Our target is a DUF1893 domain-containing protein from Atopobiaceae.

Target sequence: MSPCCSMTSSAADLDLARALLIANKDATCVAVRGEEIHVITESGVKPLLKMVMDGHSLKGFSVADKVVGKAPALLYAVLGPNAVFSPVMSWTGRAVLLAAGIATSYDQLVPHIQNRAKTGQCPMDASVQGVFDPYEAVGVLESRAAQMDISL

Starting minibinder: NDDDPEDAAFVERLVALHARAVEKLGSPRAFFRLFDDIDPESAGGKVVDQLGIIAVVRKRGNDVDPVARQAARVIKHASPEDRELILSALESVD

In silico complex, binder last:
């Protein structure tokens, strides 16, 4: 008897996560593990950082996220999903996911994720410039969020 | 765009030179600091950042090839000045 018939397919989970991300215009991130589906509608790194701070894990999940730069990629490296897809992914965001052994896919690969004003890179991504260890990044991002009065 | 056999050779050389440089300098952070002059938002700055990530992958015993292949693609977008600075620094650490 093959045990693989009882296991959740990571590729099928990713396909569903991508479809749900597209179908719900308010969704910024969808995580799927079999029948377990989580939809996030808040923008930015805050929801991922809160998951890390709360000790949550994405082990076994496939994730579709609208925009992945370096900072969210470092948080995904801690959260540990099987796969991450993003319509828009930065060079270093992709490098971080690959480094974590996360199956990585995207529609568009860009040099960096822009800030809202389109005058430079995303400030959260900038805050982790020169940070390579995902666990070090958590402390950096937590400190930056506290500096900006962002409630976790 | 195209997979090029010379790109594979370049990737192997990049990985070998980087491993030697980190060993000689004692840390990936020390290697990263050689490039404080490069704009971190430039393609050159992104290559340096990815080299730092490669060091973490190597320390953990994981496969560096996927990150190294991306760094090799990104370095083609770097200015000739930044590319030469990165490659010469890699070659000069002895």
């Amino acid at each position: 008897m093959s045990p693989c018939c009882s296991m959740t397919s990571s590729a099928a989970d990713l396909d569903l996560a991508r479809a749900l991300l597209i179908a719900n215009k308010d969704a910024t991130c969808v995580a799927v593990r079999g029948e377990e589906i989580h939809v996030i509608t808040e923008s930015g790194v805050k929801p991922l950082l809160k998951m890390v701070m709360d000790g949550h894990s994405l082990k076994g999940f496939s994730v579709a996220d609208k925009v992945v730069g370096k900072a969210p990629a470092l948080l995904y490296a801690v959260l540990g999903p099987n796969a991450v897809f993003s319509p828009v992914m930065s060079w270093t965001g992709r490098a971080v996911l690959l480094a974590a052994g996360i199956a990585t896919s995207y529609d568009q690969l860009v040099p960096h994720i822009q800030n809202r004003a389109k005058t430079g890179q995303c400030p959260m991504d900038a805050s982790v410039q020169g940070v390579f260890d995902p666990y070090e990044a958590v402390g950096v991002l937590e400190s930056r969020a506290a500096q900006m009065d962002i409630s976790l | 765009n195209d997979d090029d056999p010379e790109d594979a050779a370049f990737v192997e050389r990049l990985v070998a030179l980087h491993a030697r440089a980190v060993e000689k300098l004692g840390s990936p952070r020390a290697f990263f600091r050689l490039f404080d002059d490069i704009d971190p938002e430039s393609a050159g700055g992104k290559v340096v950042d990815q080299l730092g990530i490669i060091a973490v992958v190597r320390k953990r015993g994981n496969d560096v090839d996927p990150v190294a292949r991306q760094a090799a693609r990104v370095i083609k977008h770097a200015s000739p000045e930044d590319r030469e600075l990165i490659l010469s620094a890699l070659e000069s650490v002895d």

Every structure here is computed, not measured, as is every verdict on whether an edit strengthens, weakens or maintains binding.

## Variant 1: position 66

We begin with Pro66→Trp, a large predicted loss against the starting binder, our template. This helix 4 proline rests on the target's Leu98. With tryptophan, the binder has no reliable placement, perhaps because the rings need too much room.

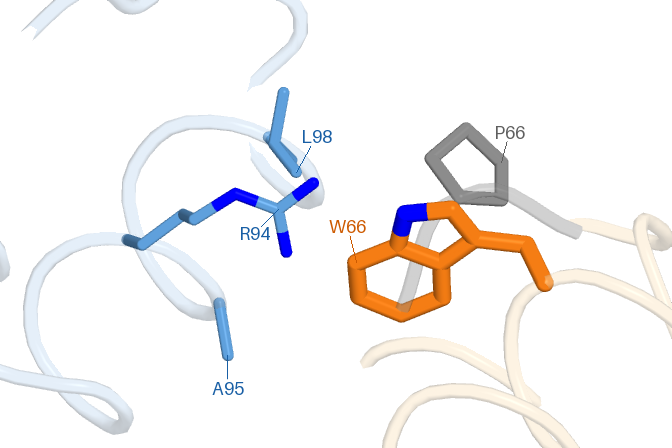
Pro66→Trp, old side chain gray and new orange, with target Arg94, Ala95 and Leu98 in blue. Dashes in these pictures mark polar contacts in a single prediction; only those that persist from model to model count as bonds in the text.

## Variant 2: position 74

Val74→Ile ranks worse. Either side chain touches target Trp91 from helix 4, and binder Pro28 even picks up target Phe132, so the contacts don't explain the drop.

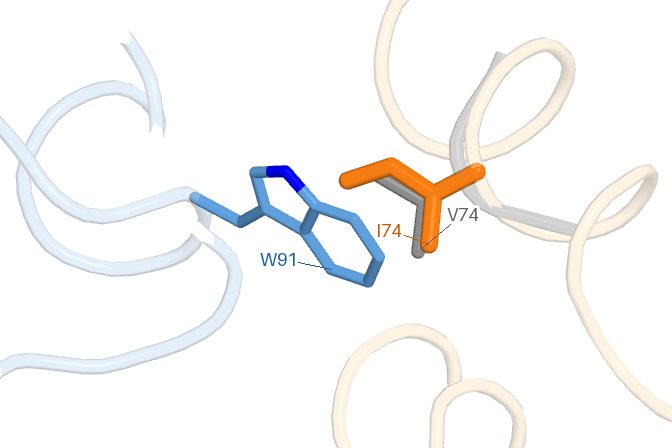
Val74→Ile beside target Trp91.

## Variant 3: position 49

Now take Asp49→Ala, which ranks far worse. The aspartate, in helix 3, forms a salt bridge with target Lys70. Alanine has no charge to offer, which may be why no convincing complex emerges.

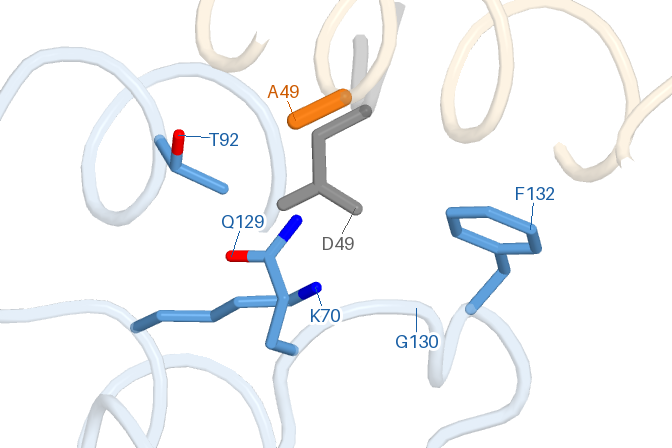
Asp49→Ala, laid onto the template's pose, with target Lys70 and Thr92.

## Variant 4: positions 46, 60 and 70

Lys46→Gln + Arg60→Leu + Gln70→Glu gives a predicted loss. Binder Gln46 keeps target Trp91 but hydrogen-bonds to target Gln129 instead of Gln121. Leucine gives up Arg60's salt bridge to target Asp133. Glutamate trades hydrogen bonds to the target's Arg94 and Trp91 backbone for a salt bridge with Arg94. We cannot tell which exchange does the harm.

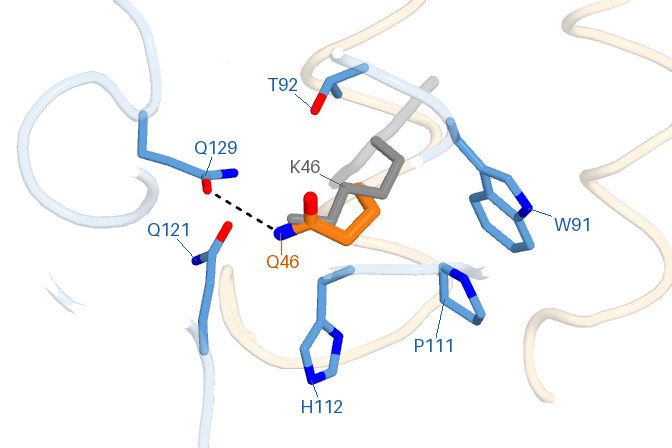
Lys46→Gln among target Trp91, His112, Gln121 and Gln129.

## Variant 5: position 32

With Phe32→Gly, the ranking is about unchanged, and we keep the template. The helix 2 ring lies against target Gly130 and Phe132, while glycine makes no lasting contact. That packing seems dispensable here.

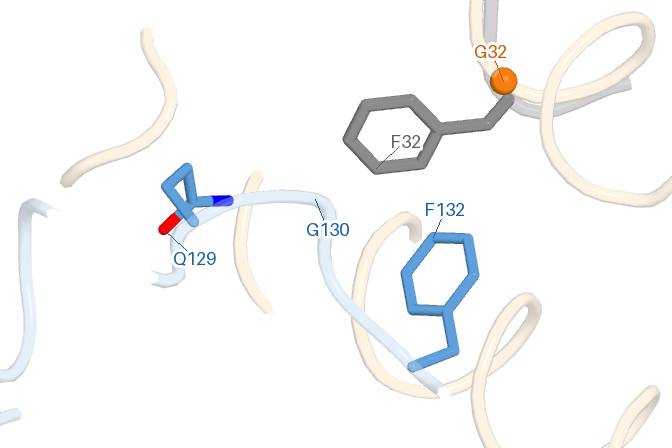
Phe32→Gly near target Gln129, Gly130 and Phe132.

## Variant 6: positions 29, 49 and 67

Arg29→Glu + Asp49→Pro + Val67→Arg ranks far worse and cannot be placed with confidence. In order, the original residues pair with target Glu136, pair with target Lys70, and touch target Leu98 and Ala99. Charge repulsion, proline inside a helix and a charge on a nonpolar patch are all plausible culprits.

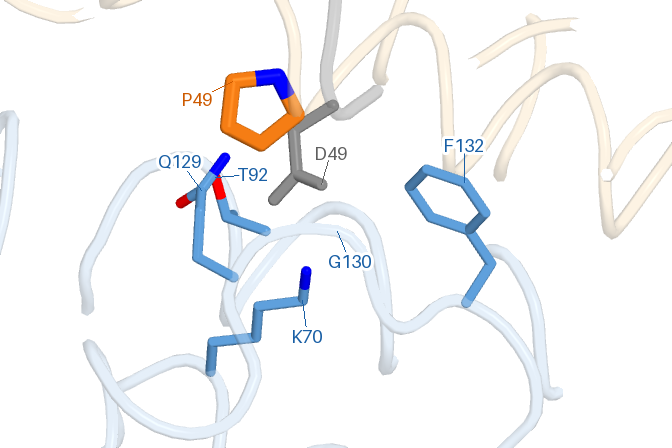
Asp49→Pro, overlaid on the template's pose, near target Lys70 and Gln129.

## Variant 7: positions 29, 53 and 70

Next is Arg29→Lys + Ile53→Lys + Gln70→Glu, a large predicted loss with no dependable pose. The old side chains meet the target's Glu136, Val96 and Arg94, respectively. Binder Glu70 still allows a complex in variant 4, so we might suspect lysine's charge against nonpolar Val96, though that edit isn't isolated.

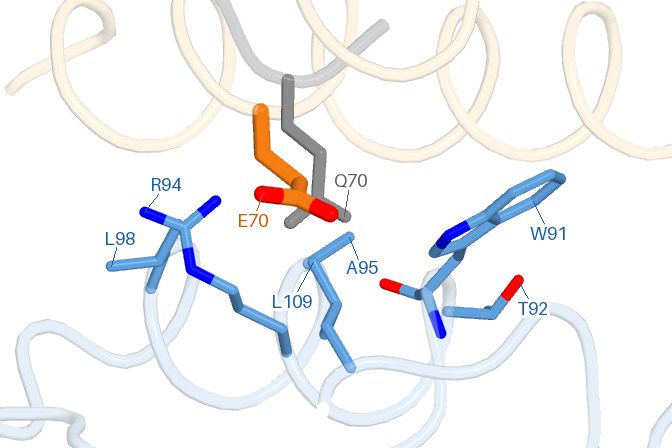
Gln70→Glu, set on the template's pose, with target Trp91 and Arg94.

## Variant 8: positions 46 and 52

Lys46→Gly + Gly52→Glu ranks far worse. The lysine touches target Trp91 and hydrogen-bonds to target Gln121, while binder Gly52 just grazes target Phe132. The new arrangement is uncertain: glycine may loosen helix 3, or glutamate may sit poorly beside the aromatic ring.

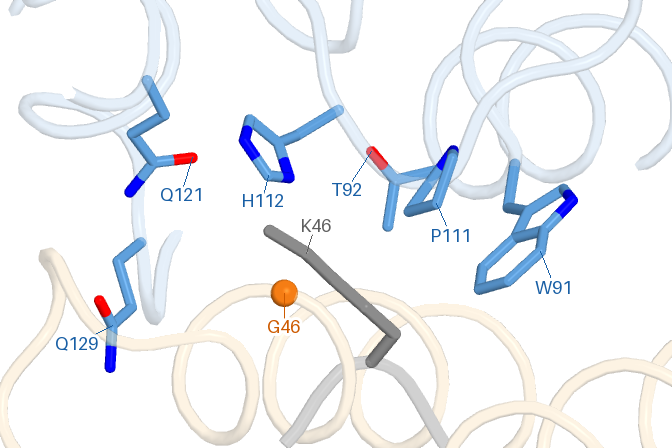
Lys46→Gly beside target Trp91 and Gln121.

## Variant 9: positions 40 and 60

For Pro40→Leu + Arg60→Tyr, we get a large predicted loss and no trustworthy complex. The loop proline rests on target Gln129, and the arginine pairs with target Asp133. A floppier loop or the missing charge could be responsible.

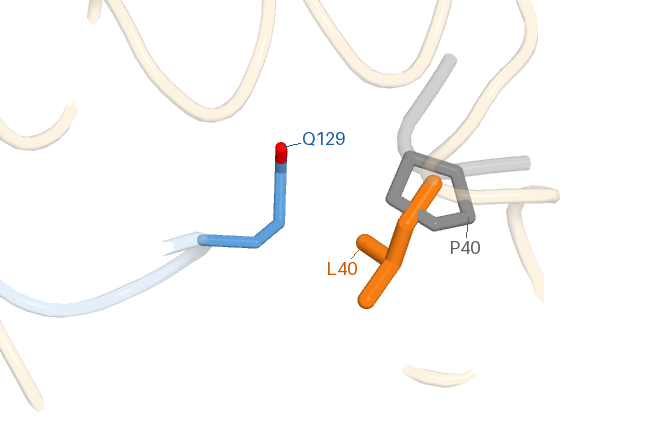
Pro40→Leu next to target Gln129.

## Variant 10: positions 49 and 60

Asp49→Leu + Arg60→Lys ranks far worse, its pose unresolved. Lysine could in principle keep the salt bridge to target Asp133, but leucine cannot pair with target Lys70. Given variant 3, losing aspartate is the likelier cause.

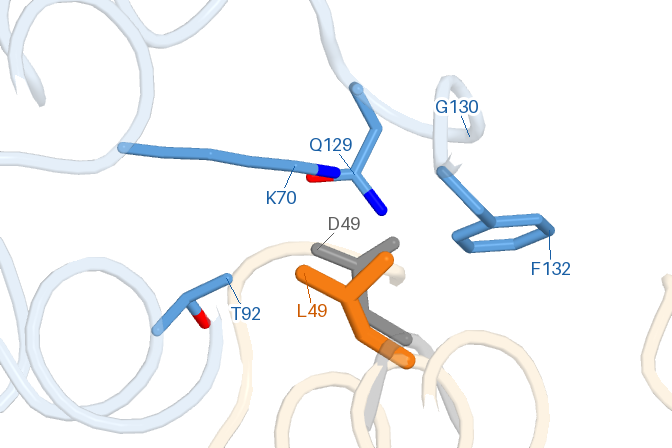
Asp49→Leu, superimposed on the template's pose, with target Lys70 and Phe132.

## Variant 11: positions 29 and 53

Arg29→Phe + Ile53→Trp brings a large predicted loss, and the binder finds no clear seat. Phenylalanine cannot replace the salt bridge to target Glu136, and tryptophan may be too bulky where isoleucine meets target Val96.

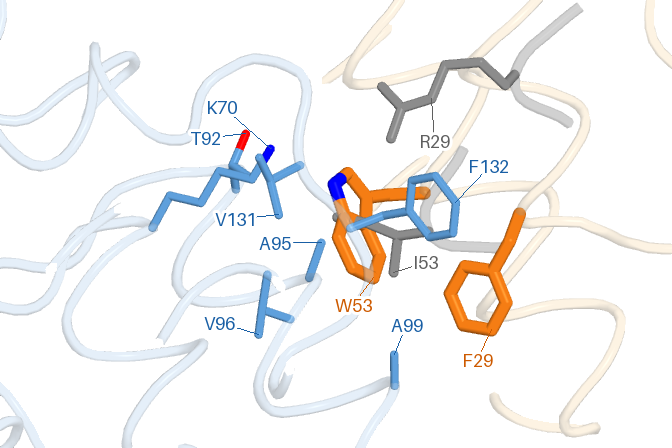
Arg29→Phe + Ile53→Trp with target Ala95, Val96 and Phe132.

## Variant 12: positions 41 and 53

What about Glu41→Gly + Ile53→Thr? It ranks far worse, without a credible pose. The loop glutamate touches target Gln121, and the isoleucine covers target Val96. Threonine, smaller and more polar, may cover that patch poorly, but we can't separate the edits.

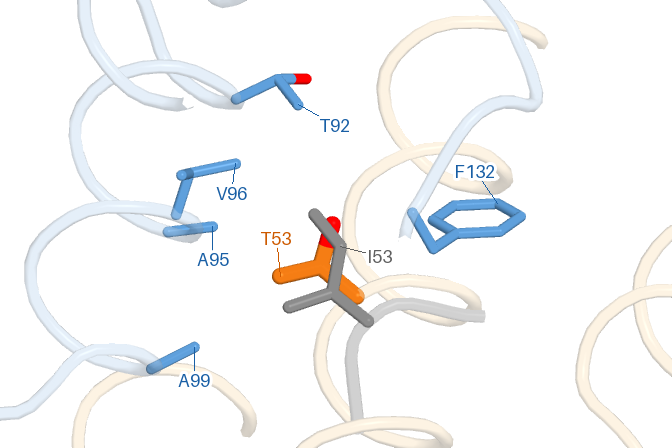
Ile53→Thr facing target Ala95, Val96 and Ala99.

## Variant 13: positions 46 and 57

Lys46→Ala + Val57→Phe ranks far better and becomes the template. Both edits lie in helix 3. Alanine still touches target Trp91, though the hydrogen bond to target Gln121 goes. Where valine reaches only target Ala99, phenylalanine spans Ala99, Ala100 and Pro134, a nonpolar surface suited to a broad ring. Binder Asn62 also gains a hydrogen bond to the target's Ala99 backbone, while binder Val56 and Val67 add contacts with target Asp133 and Ala95, respectively. Fuller packing may explain the predicted gain, but the credit belongs to the pair.

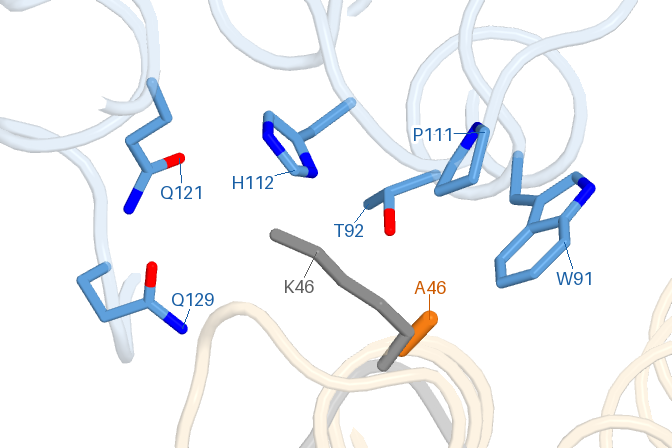
Lys46→Ala beside target Trp91 and Gln121.

## Variant 14: position 85

Leu85→Arg is a predicted gain, and we carry it forward. Neither residue has steady contact with the target from helix 5. Elsewhere, binder Glu41 gains packing and a backbone hydrogen bond with target His112, and binder Asp49 now also presses against target Lys70. The effect is presumably indirect.

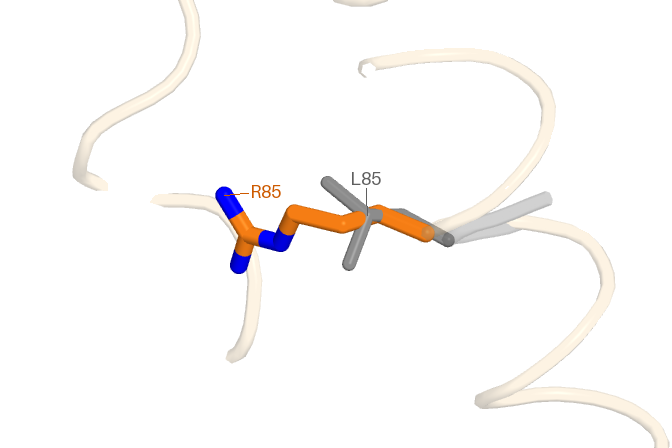
Leu85→Arg, with no target residue close enough to draw.

## Variant 15: position 49

Asp49→Arg ranks far worse than this template. Aspartate touches target Thr92 and pairs with target Lys70. Arginine would put two positive charges together, a likely reason no reliable complex appears.

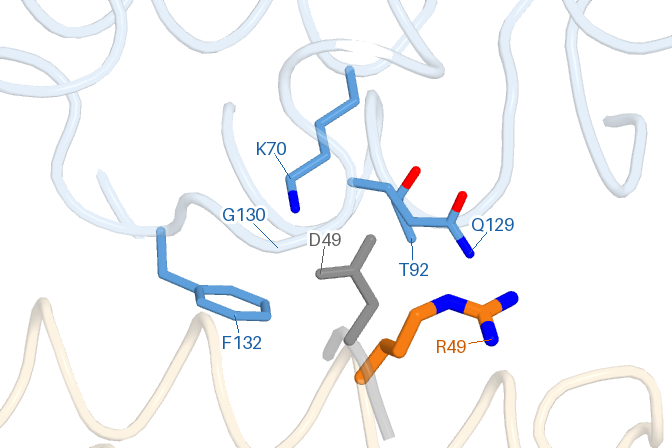
Asp49→Arg, laid onto the template's pose, near target Lys70 and Thr92.

## Variant 16: positions 31, 41 and 47

Phe31→Ala + Glu41→Gly + Val47→Ala ranks better, so all three enter the template. Binder positions 31 and 47 have no lasting target contact before or after. Glycine gives up glutamate's hydrogen bonds with target His112 and Gln121, and only brushes target Pro111 and His112. These thinner contacts don't account for the predicted gain.

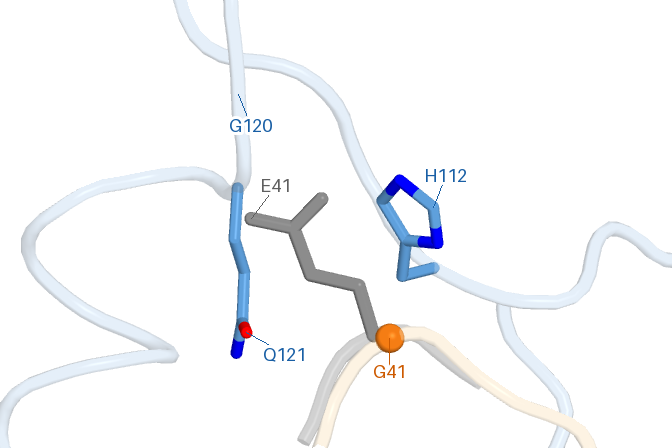
Glu41→Gly near target His112, Gly120 and Gln121.

## Variant 17: positions 32, 52 and 77

Phe32→Gly + Gly52→Tyr + His77→Arg yields a predicted loss, so the template stands. Glycine abandons target Gln129, Gly130 and Phe132, tyrosine settles against that same Phe132, and arginine keeps histidine's contact with target Trp91. Binder Arg29 and Asp49 both lose their salt bridges, which may outweigh the new packing.

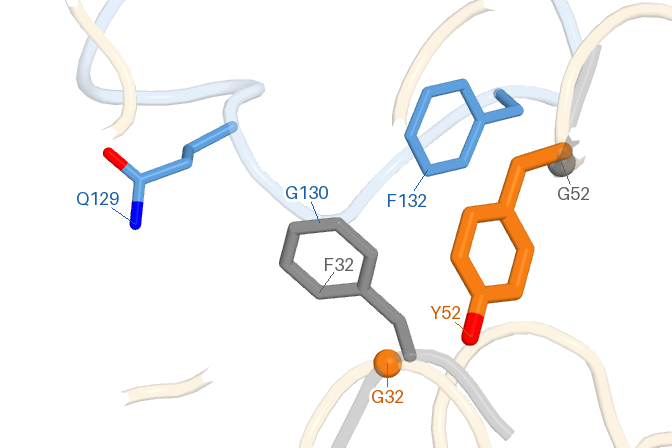
Phe32→Gly + Gly52→Tyr with target Gln129, Gly130 and Phe132.

## What this target wants

The best design overall is variant 16, which ranks far better than the start and has a confidently predicted interface.

Its sequence: NDDDPEDAAFVERLVALHARAVEKLGSPRAAFRLFDDIDPGSAGGAAVDQLGIIAVFRKRGNDVDPVARQAARVIKHASPEDRERILSALESVD

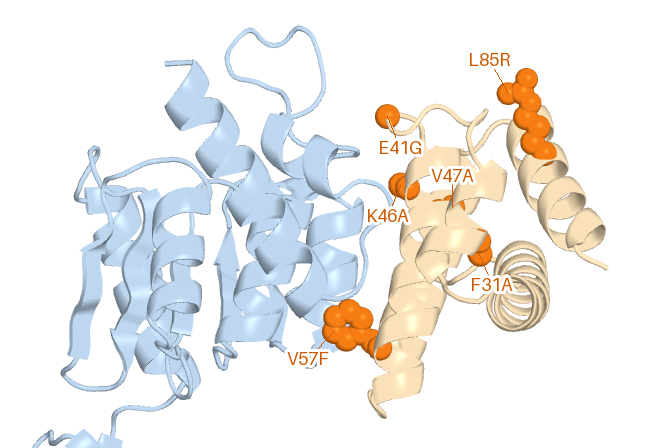
The final complex, target pale blue and binder pale orange, with side chains that differ from the start as orange spheres.

So what do the predictions favor? Most clearly, they favor aspartate at binder position 49, opposite target Lys70: every variant replacing it ranks far worse. They also favor nonpolar cover for the target's surface from Ala95 to Ala100, supplied by binder Ile53, Phe57, Pro66 and Val67, although only position 66 is tested alone.

Around target Trp91, the preferred binder has compact Ala43, Ala46 and Val74, plus His77, while its Gln70 hydrogen-bonds to the Trp91 backbone and target Arg94. Binder Arg29 supplies a positive partner for target Glu136.

The predictions discourage tryptophan at binder position 66 and even slightly more bulk at 74. On the weaker evidence of combined edits, they also favor keeping glycine at 52 and arginine at 60, and avoiding charged, polar or oversized side chains at 53.